An antibody Fv against a bacterial response regulator

The target is a response regulator from an Oceanospirillaceae bacterium, or possibly one domain of it. Its site runs from the helix bearing K89 and D93, across the strand bearing Y99, to the helical stretch from T108 to G120.

Target sequence: MKRSVLIIDDDQFTVEAAREMLAPYYKLFFAIEAKTGLNIALRHKPDLILLDLKMPKLGGFEFIEAYRKAADDEMPFIVMSAHTSDEMKHRADELGVLYFIEKPLNATFLPLAIEAIFEGLDLQKQQGISSKQ

Starting Fv: VH: DVQLQESGPSLVKPSQTLSLTCSVTGDFIRFSIWSWIRKFPGNRLEYMGFVFFNNYTRYNPSLKSRISITRDTSKNQYYLDLNSVTTEDTATYYCANFPPEYWGQGTLVTVSA VL: DIVLTQSPATLSVTPGNSVSLSCRASQSVDIYLHWYQQKSHESPRLLIKYASQLESGIPSRFSGSGSGTDFTLSINSVETEDFGMYFCQQFQSEPLTFGGGTKLEIK

Modelled complex:
Amino acid sequence: MKRSVLIIDDDQFTVEAAREMLAPYYKLFFAIEAKTGLNIALRHKPDLILLDLKMPKLGGFEFIEAYRKAADDEMPFIVMSAHTSDEMKHRADELGVLYFIEKPLNATFLPLAIEAIFEGLDLQKQQGISSKQ
Amino acid sequence: DVQLQESGPSLVKPSQTLSLTCSVTGDFIRFSIWSWIRKFPGNRLEYMGFVFFNNYTRYNPSLKSRISITRDTSKNQYYLDLNSVTTEDTATYYCANFPPEYWGQGTLVTVSA
Amino acid sequence: DIVLTQSPATLSVTPGNSVSLSCRASQSVDIYLHWYQQKSHESPRLLIKYASQLESGIPSRFSGSGSGTDFTLSINSVETEDFGMYFCQQFQSEPLTFGGGTKLEIK
């Protein structure tokens, strides 16, 4: 019934903040390591992955590439970063990322951004279902 | 760098619709949320609303029945329509990203009979 | 709506002196507060984001502090180009709101 969101960020304080902001609205999964996050994503198939770009060992863009090699689906990604650049945004766009959030996270606007993304995905399914029928 | 420029009429009659365009240029704008803000005579600023790349919108409740913000991705343009204007809508109108960091130059719109 | 109250409304200062501008919120906005400068016939210019982060290209004589409900913009050794209007703006809660502004003018 509730949509699910997986949050992957090695900063435990960011993970706890996201839990407080999103738990009223969504079923949540969490990972503080990219490998753990990948295992959760493949097993539970969340409706959306919210992903930090700068993580030890496996960065967020490499995570997306790894997920797409391991799964044959159109998993929606939103990425977050404390520091942004045009190069990061271009790479996110090339990888089909739906949105880019600058940290620090905001309790009002993080849920709003996720709502906007889900509404956009629903419109695409509605239009795609109509054209396939 | 992102650049924003407002365009539209400088004079609108009461009861008409005020329609403005924001043209956006820059290296990368796909993830930006775009906003409209106005400054009244007397230096009061009012945040009007914003639009996502997927047409999701949020409006200041004070304007909710009169305002529409839309976009044309192929032109990198964003639009403000404000219906049923009165002289109290006279202001300088700005487009900006969200949260506002880059602002257009602003365009003064006078609502007068 | 969150009301941002800026004080003083007008601040007269001799160049070279330091000033502090106040912004008070009617309820907590955490750190989600920006400061802008607006000179006559210009667009607002972002000075400080997230209460205390100096925007790239802004002189280091500008600084911001505070969290929750009380915020301060400080200008060390005011220069003649600093005169104009200063606004705070919160983005913790919809609708986003601005303060009424402080006019910084030459004494």

Every structure and binding effect described here is a computational prediction, not a measurement. Numbering is sequential along each chain, and residues not marked heavy-chain or light-chain belong to the target. Each trial is compared with the working design, the best so far.

The first trial combines heavy-chain Y56K and P99N, and is predicted to bind far worse. The tyrosine, in CDR-H2, lies against E115, A116 and E119 and hydrogen-bonds to E115, while the CDR-H3 proline has no steady contact. The mutant cannot be placed reliably, so contacts offer no explanation.

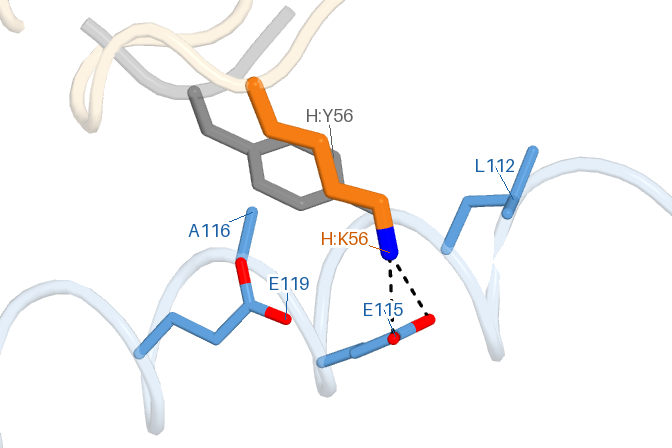
Heavy-chain Y56K near E115, A116 and E119, with the old side chain gray, the new one orange and target residues blue. Dashes in these pictures mark polar contacts in a single prediction; the text follows the consensus of the predictions, so the two can differ.

Heavy-chain Y56R with light-chain Y32T is predicted to bind far worse. The arginine forms salt bridges with E115 and E119. In CDR-L1, however, the tyrosine's contact with L105 and N106 and its hydrogen bond to the L105 backbone give way to a threonine that only grazes N106. That lost coverage may outweigh the charge pairing.

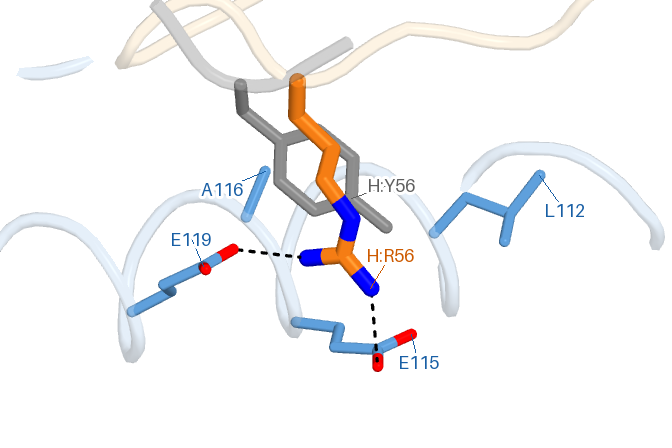
Heavy-chain Y56R with L112, E115, A116 and E119.

With heavy-chain F52L and N54Y, both in CDR-H2, the Fv is predicted to bind far worse. Leucine keeps the phenylalanine's contact with A116 but loses A113. Tyrosine reaches G120, L121 and Q124, hydrogen-bonding to the last, but gives up the asparagine's bond to the A116 backbone. The added reach apparently does not repay these losses.

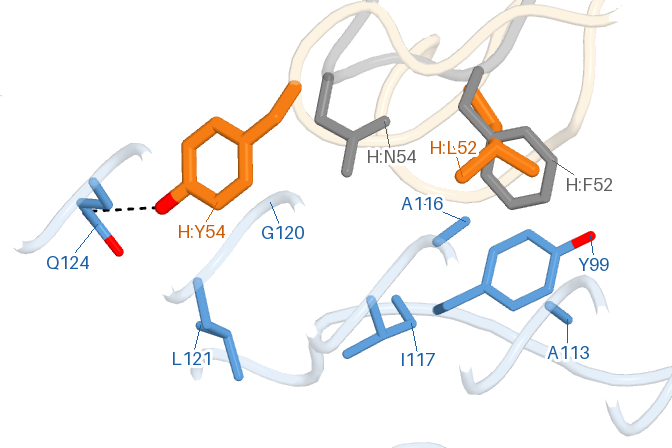
Heavy-chain N54Y and F52L near A113, A116, G120, L121 and Q124.

The next trial makes heavy-chain F52I and F98V and light-chain Y32F, and is predicted to bind better. Isoleucine meets L112 and A116 in place of A113 and A116. The CDR-H3 valine keeps contact with F109, which heavy-chain I33 now also reaches. The light-chain ring loses its hydrogen bond but still covers L105 and N106. Smaller branched side chains may fit this hydrophobic helix face more closely, though no mutation is isolated. All three enter the working design.

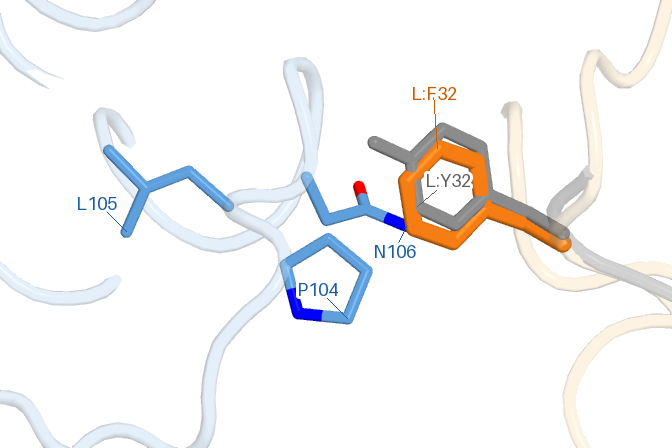
Light-chain Y32F with P104, L105 and N106.

Heavy-chain I52M together with light-chain F32H is predicted to bind worse. Methionine leaves L112 for Y99 and A113, retaining A116. Histidine hydrogen-bonds to the L105 backbone but no longer rests against that residue, and heavy-chain I33 loses F109. A flexible chain and a polar ring may suit these nonpolar surfaces less well.

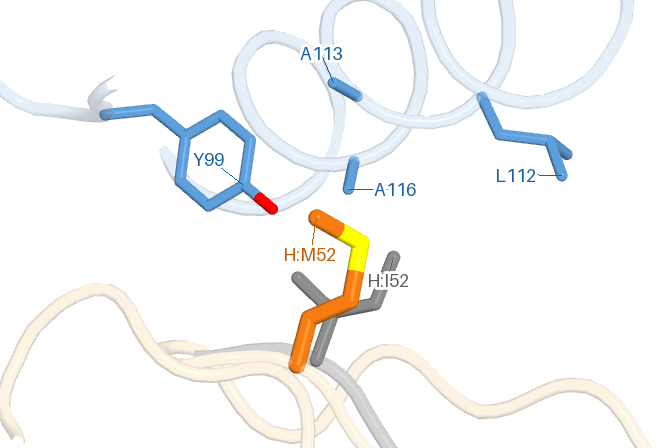
Heavy-chain I52M with Y99, L112, A113 and A116.

For heavy-chain D27M and light-chain F91M, the prediction is worse binding. The CDR-H1 aspartate has no steady partner, and its replacement merely brushes K89. The CDR-L3 methionine preserves both the backbone hydrogen bond to N106 and the contact with F109. These contacts do not explain the decline.

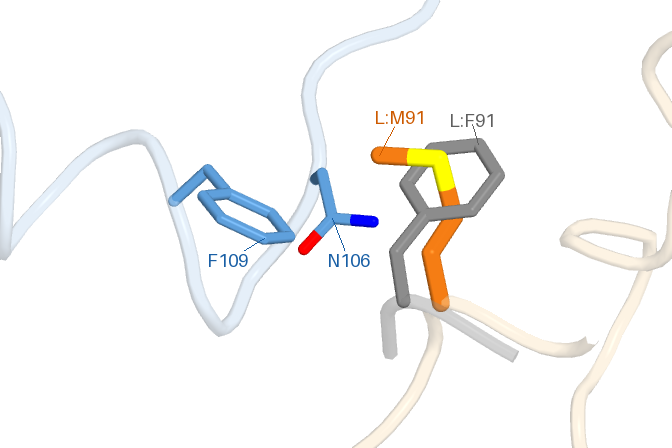
Light-chain F91M with N106 and F109.

Light-chain F32Y and K49R leave predicted binding about the same. Tyrosine regains its hydrogen bond to the L105 backbone but loses nonpolar contact there. The framework arginine forms a salt bridge with E102, which lysine scarcely reaches. Such polar bonds may only repay the cost of displacing water, and neither mutation is kept.

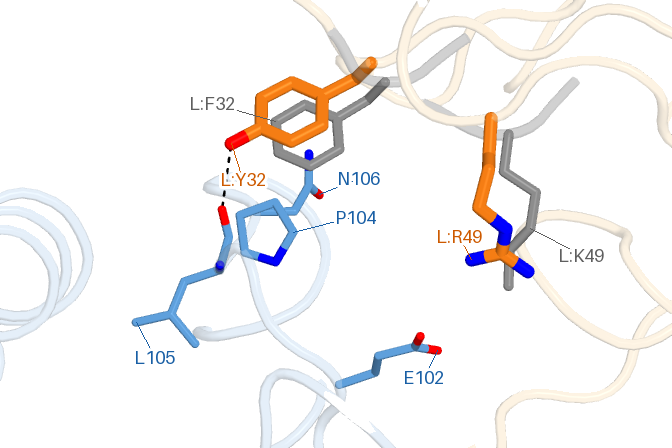
Light-chain F32Y and K49R with E102, P104, L105 and N106.

A design carrying heavy-chain F31Y and F50W and light-chain F91L is predicted to bind worse. In CDR-H1, tyrosine hydrogen-bonds to D93 and meets Y99, but loses the phenylalanine's contacts with A92 and F100. The CDR-H2 tryptophan still meets F109 and L112, and the leucine retains the contacts with N106 and F109. Heavy-chain I33 loses F109, so the larger rings may disturb the fit.

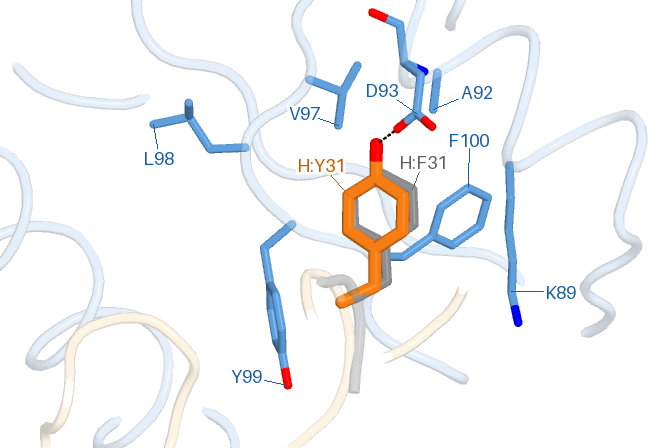
Heavy-chain F31Y near K89, A92, D93, Y99 and F100.

Heavy-chain S32D and V98A with light-chain S93F are predicted to bind about as well as the working design. Where the serines only skim Y99 and T108, aspartate pairs with K89 and phenylalanine makes a backbone hydrogen bond to T108. Alanine still touches F109, but light-chain L96 loses it, and light-chain F91 loses its bond to N106. Gains and losses seem to cancel, and nothing is carried forward.

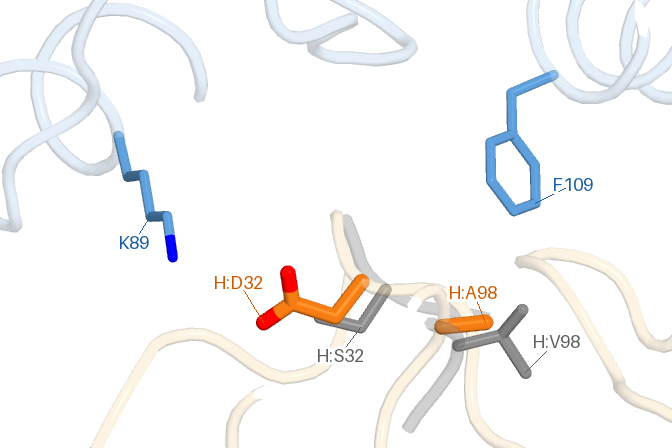
Heavy-chain V98A and S32D with K89 and F109.

Pairing heavy-chain F53V with Y56K gives an Fv predicted to bind better. The CDR-H2 valine keeps the phenylalanine's contact with I117 and adds Y99. Lysine lies along L112, E115 and A116 much as tyrosine does, and replaces a hydrogen bond with salt bridges to E115 and E119. Its hydrocarbon stem and charged tip plausibly suit this partly acidic helix. Both mutations join the working design. The earlier predicted losses with lysine or arginine here may therefore owe more to the accompanying mutations.

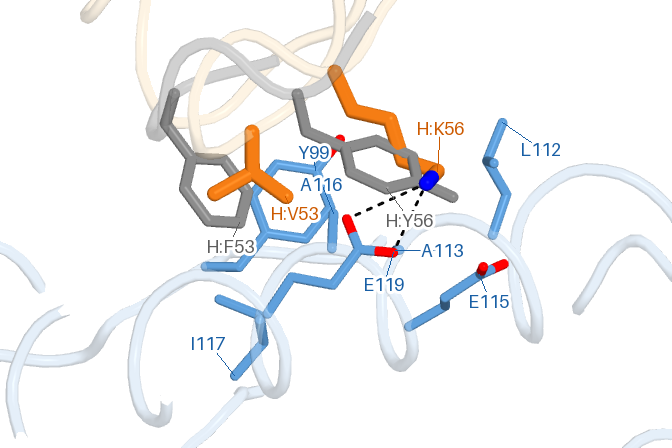
Heavy-chain Y56K and F53V near Y99, E115, I117 and E119.

Predicted binding is essentially unchanged by heavy-chain G26P and R30K, both in CDR-H1. Proline, like glycine, only grazes D86. Lysine preserves the arginine's salt bridge with D93 but drops its hydrogen bond to the V97 backbone, suggesting that the charge matters more. The working design stands.

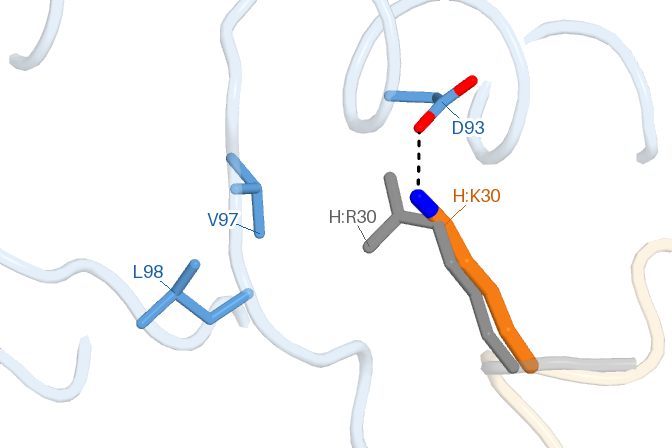
Heavy-chain R30K with D93, V97 and L98.

Heavy-chain F31L and I33Q, in CDR-H1, are predicted to bind better together. Leucine retains D93 and Y99, gives up K89 and A92, and trades the ring's contact with F100 for a backbone-to-backbone hydrogen bond. Glutamine keeps the isoleucine's contact with F109 and hydrogen-bonds to Y99, while heavy-chain S32 now bonds to K89. Shedding the ring may let the loop settle against the strand. The working design takes both mutations.

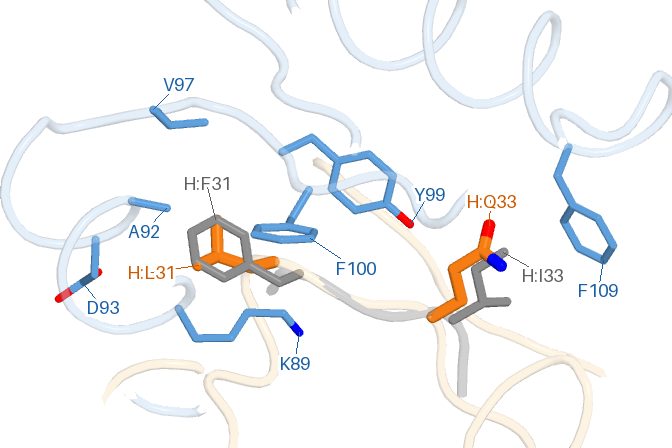
Heavy-chain F31L and I33Q near K89, D93, Y99, F100 and F109.

The combination of heavy-chain S32I and light-chain E94Y is predicted to bind far worse. Isoleucine cannot reproduce the serine's hydrogen bond to K89 and only brushes K89, Y99 and F100. The CDR-L3 tyrosine scarcely meets T108, where glutamate rests, and heavy-chain Q33 loses F109. Either bulky replacement may unseat its loop.

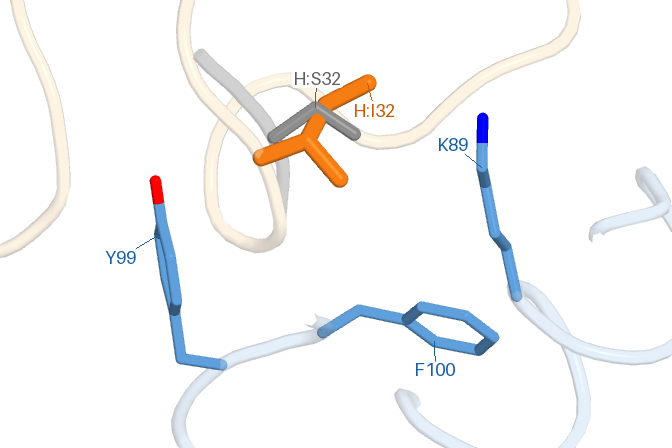
Heavy-chain S32I with K89, Y99 and F100.

With heavy-chain R30M and V53R, predicted binding is far worse. Methionine forfeits the salt bridge with D93 and the bond to the V97 backbone, only skimming L98 and Y99. The new arginine retains I117 and reaches L98, bonding to its backbone, but loses Y99 and A113. Heavy-chain S32 also loses K89. The likely costs are a broken charge pair and a charge placed among nonpolar residues.

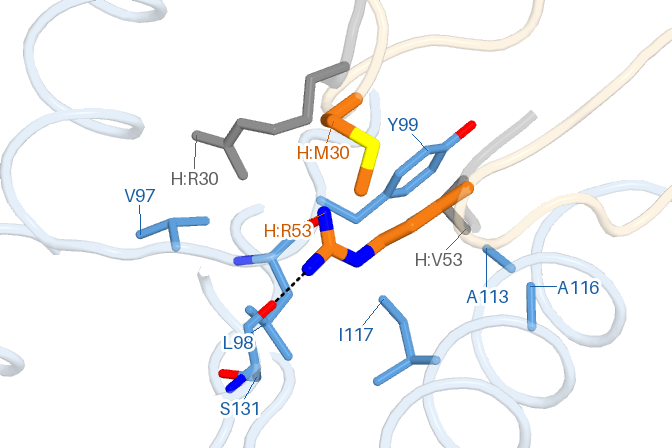
Heavy-chain V53R and R30M near V97, L98, Y99, A113 and I117.

Heavy-chain D27G and F28R make little difference to predicted binding. Glycine removes the salt bridge that the aspartate now makes with K89. Arginine only grazes D93, where phenylalanine covers K89, H90 and D93. Heavy-chain L31 gains contact with A92 and F100, which may compensate. Neither mutation is kept.

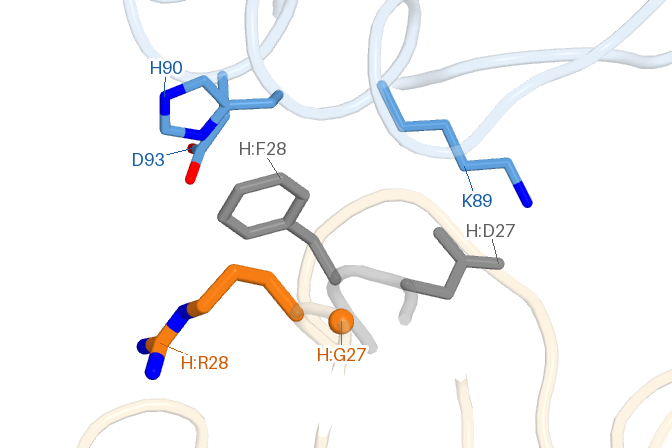
Heavy-chain F28R and D27G with K89, H90 and D93.

The best design overall carries heavy-chain F31L, I33Q, F52I, F53V, Y56K and F98V and light-chain Y32F. It is predicted to bind far better than the starting Fv, with a confidently modelled interface.

Final Fv: VH: DVQLQESGPSLVKPSQTLSLTCSVTGDFIRLSQWSWIRKFPGNRLEYMGFVIVNNKTRYNPSLKSRISITRDTSKNQYYLDLNSVTTEDTATYYCANVPPEYWGQGTLVTVSA VL: DIVLTQSPATLSVTPGNSVSLSCRASQSVDIFLHWYQQKSHESPRLLIKYASQLESGIPSRFSGSGSGTDFTLSINSVETEDFGMYFCQQFQSEPLTFGGGTKLEIK

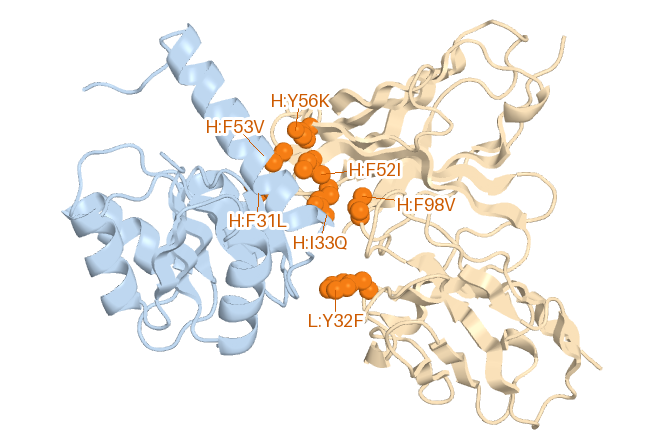
The final complex, with the target pale blue, the binder pale orange and side chains that differ from the start as orange spheres.

The predictions favor close hydrophobic packing bordered by matched polar groups, although every preference is inferred from combined mutations. Compact branched side chains at heavy-chain 52, 53 and 98 suit Y99, F109, L112, A113 and I117, with phenylalanines retained at heavy-chain 50 and light-chain 91. A six-membered aromatic ring at light-chain 32 covers L105 and N106. Positive charges at heavy-chain 30 and 56 answer D93 and the E115 and E119 pair. Leucine, serine and glutamine at heavy-chain 31 to 33 supply hydrogen bonds to F100, K89 and Y99, and asparagine at heavy-chain 54 holds the A116 backbone. Heavy-chain 26 to 28 appear more tolerant.

The predictions disfavor designs that lose the D93 salt bridge, put a charge at heavy-chain 53, shrink the ring at light-chain 32, or place bulky hydrophobic groups at heavy-chain 32 and 54 or light-chain 94. An extra salt bridge or hydrogen bond is no assurance of better predicted binding, especially when existing packing is given up for it.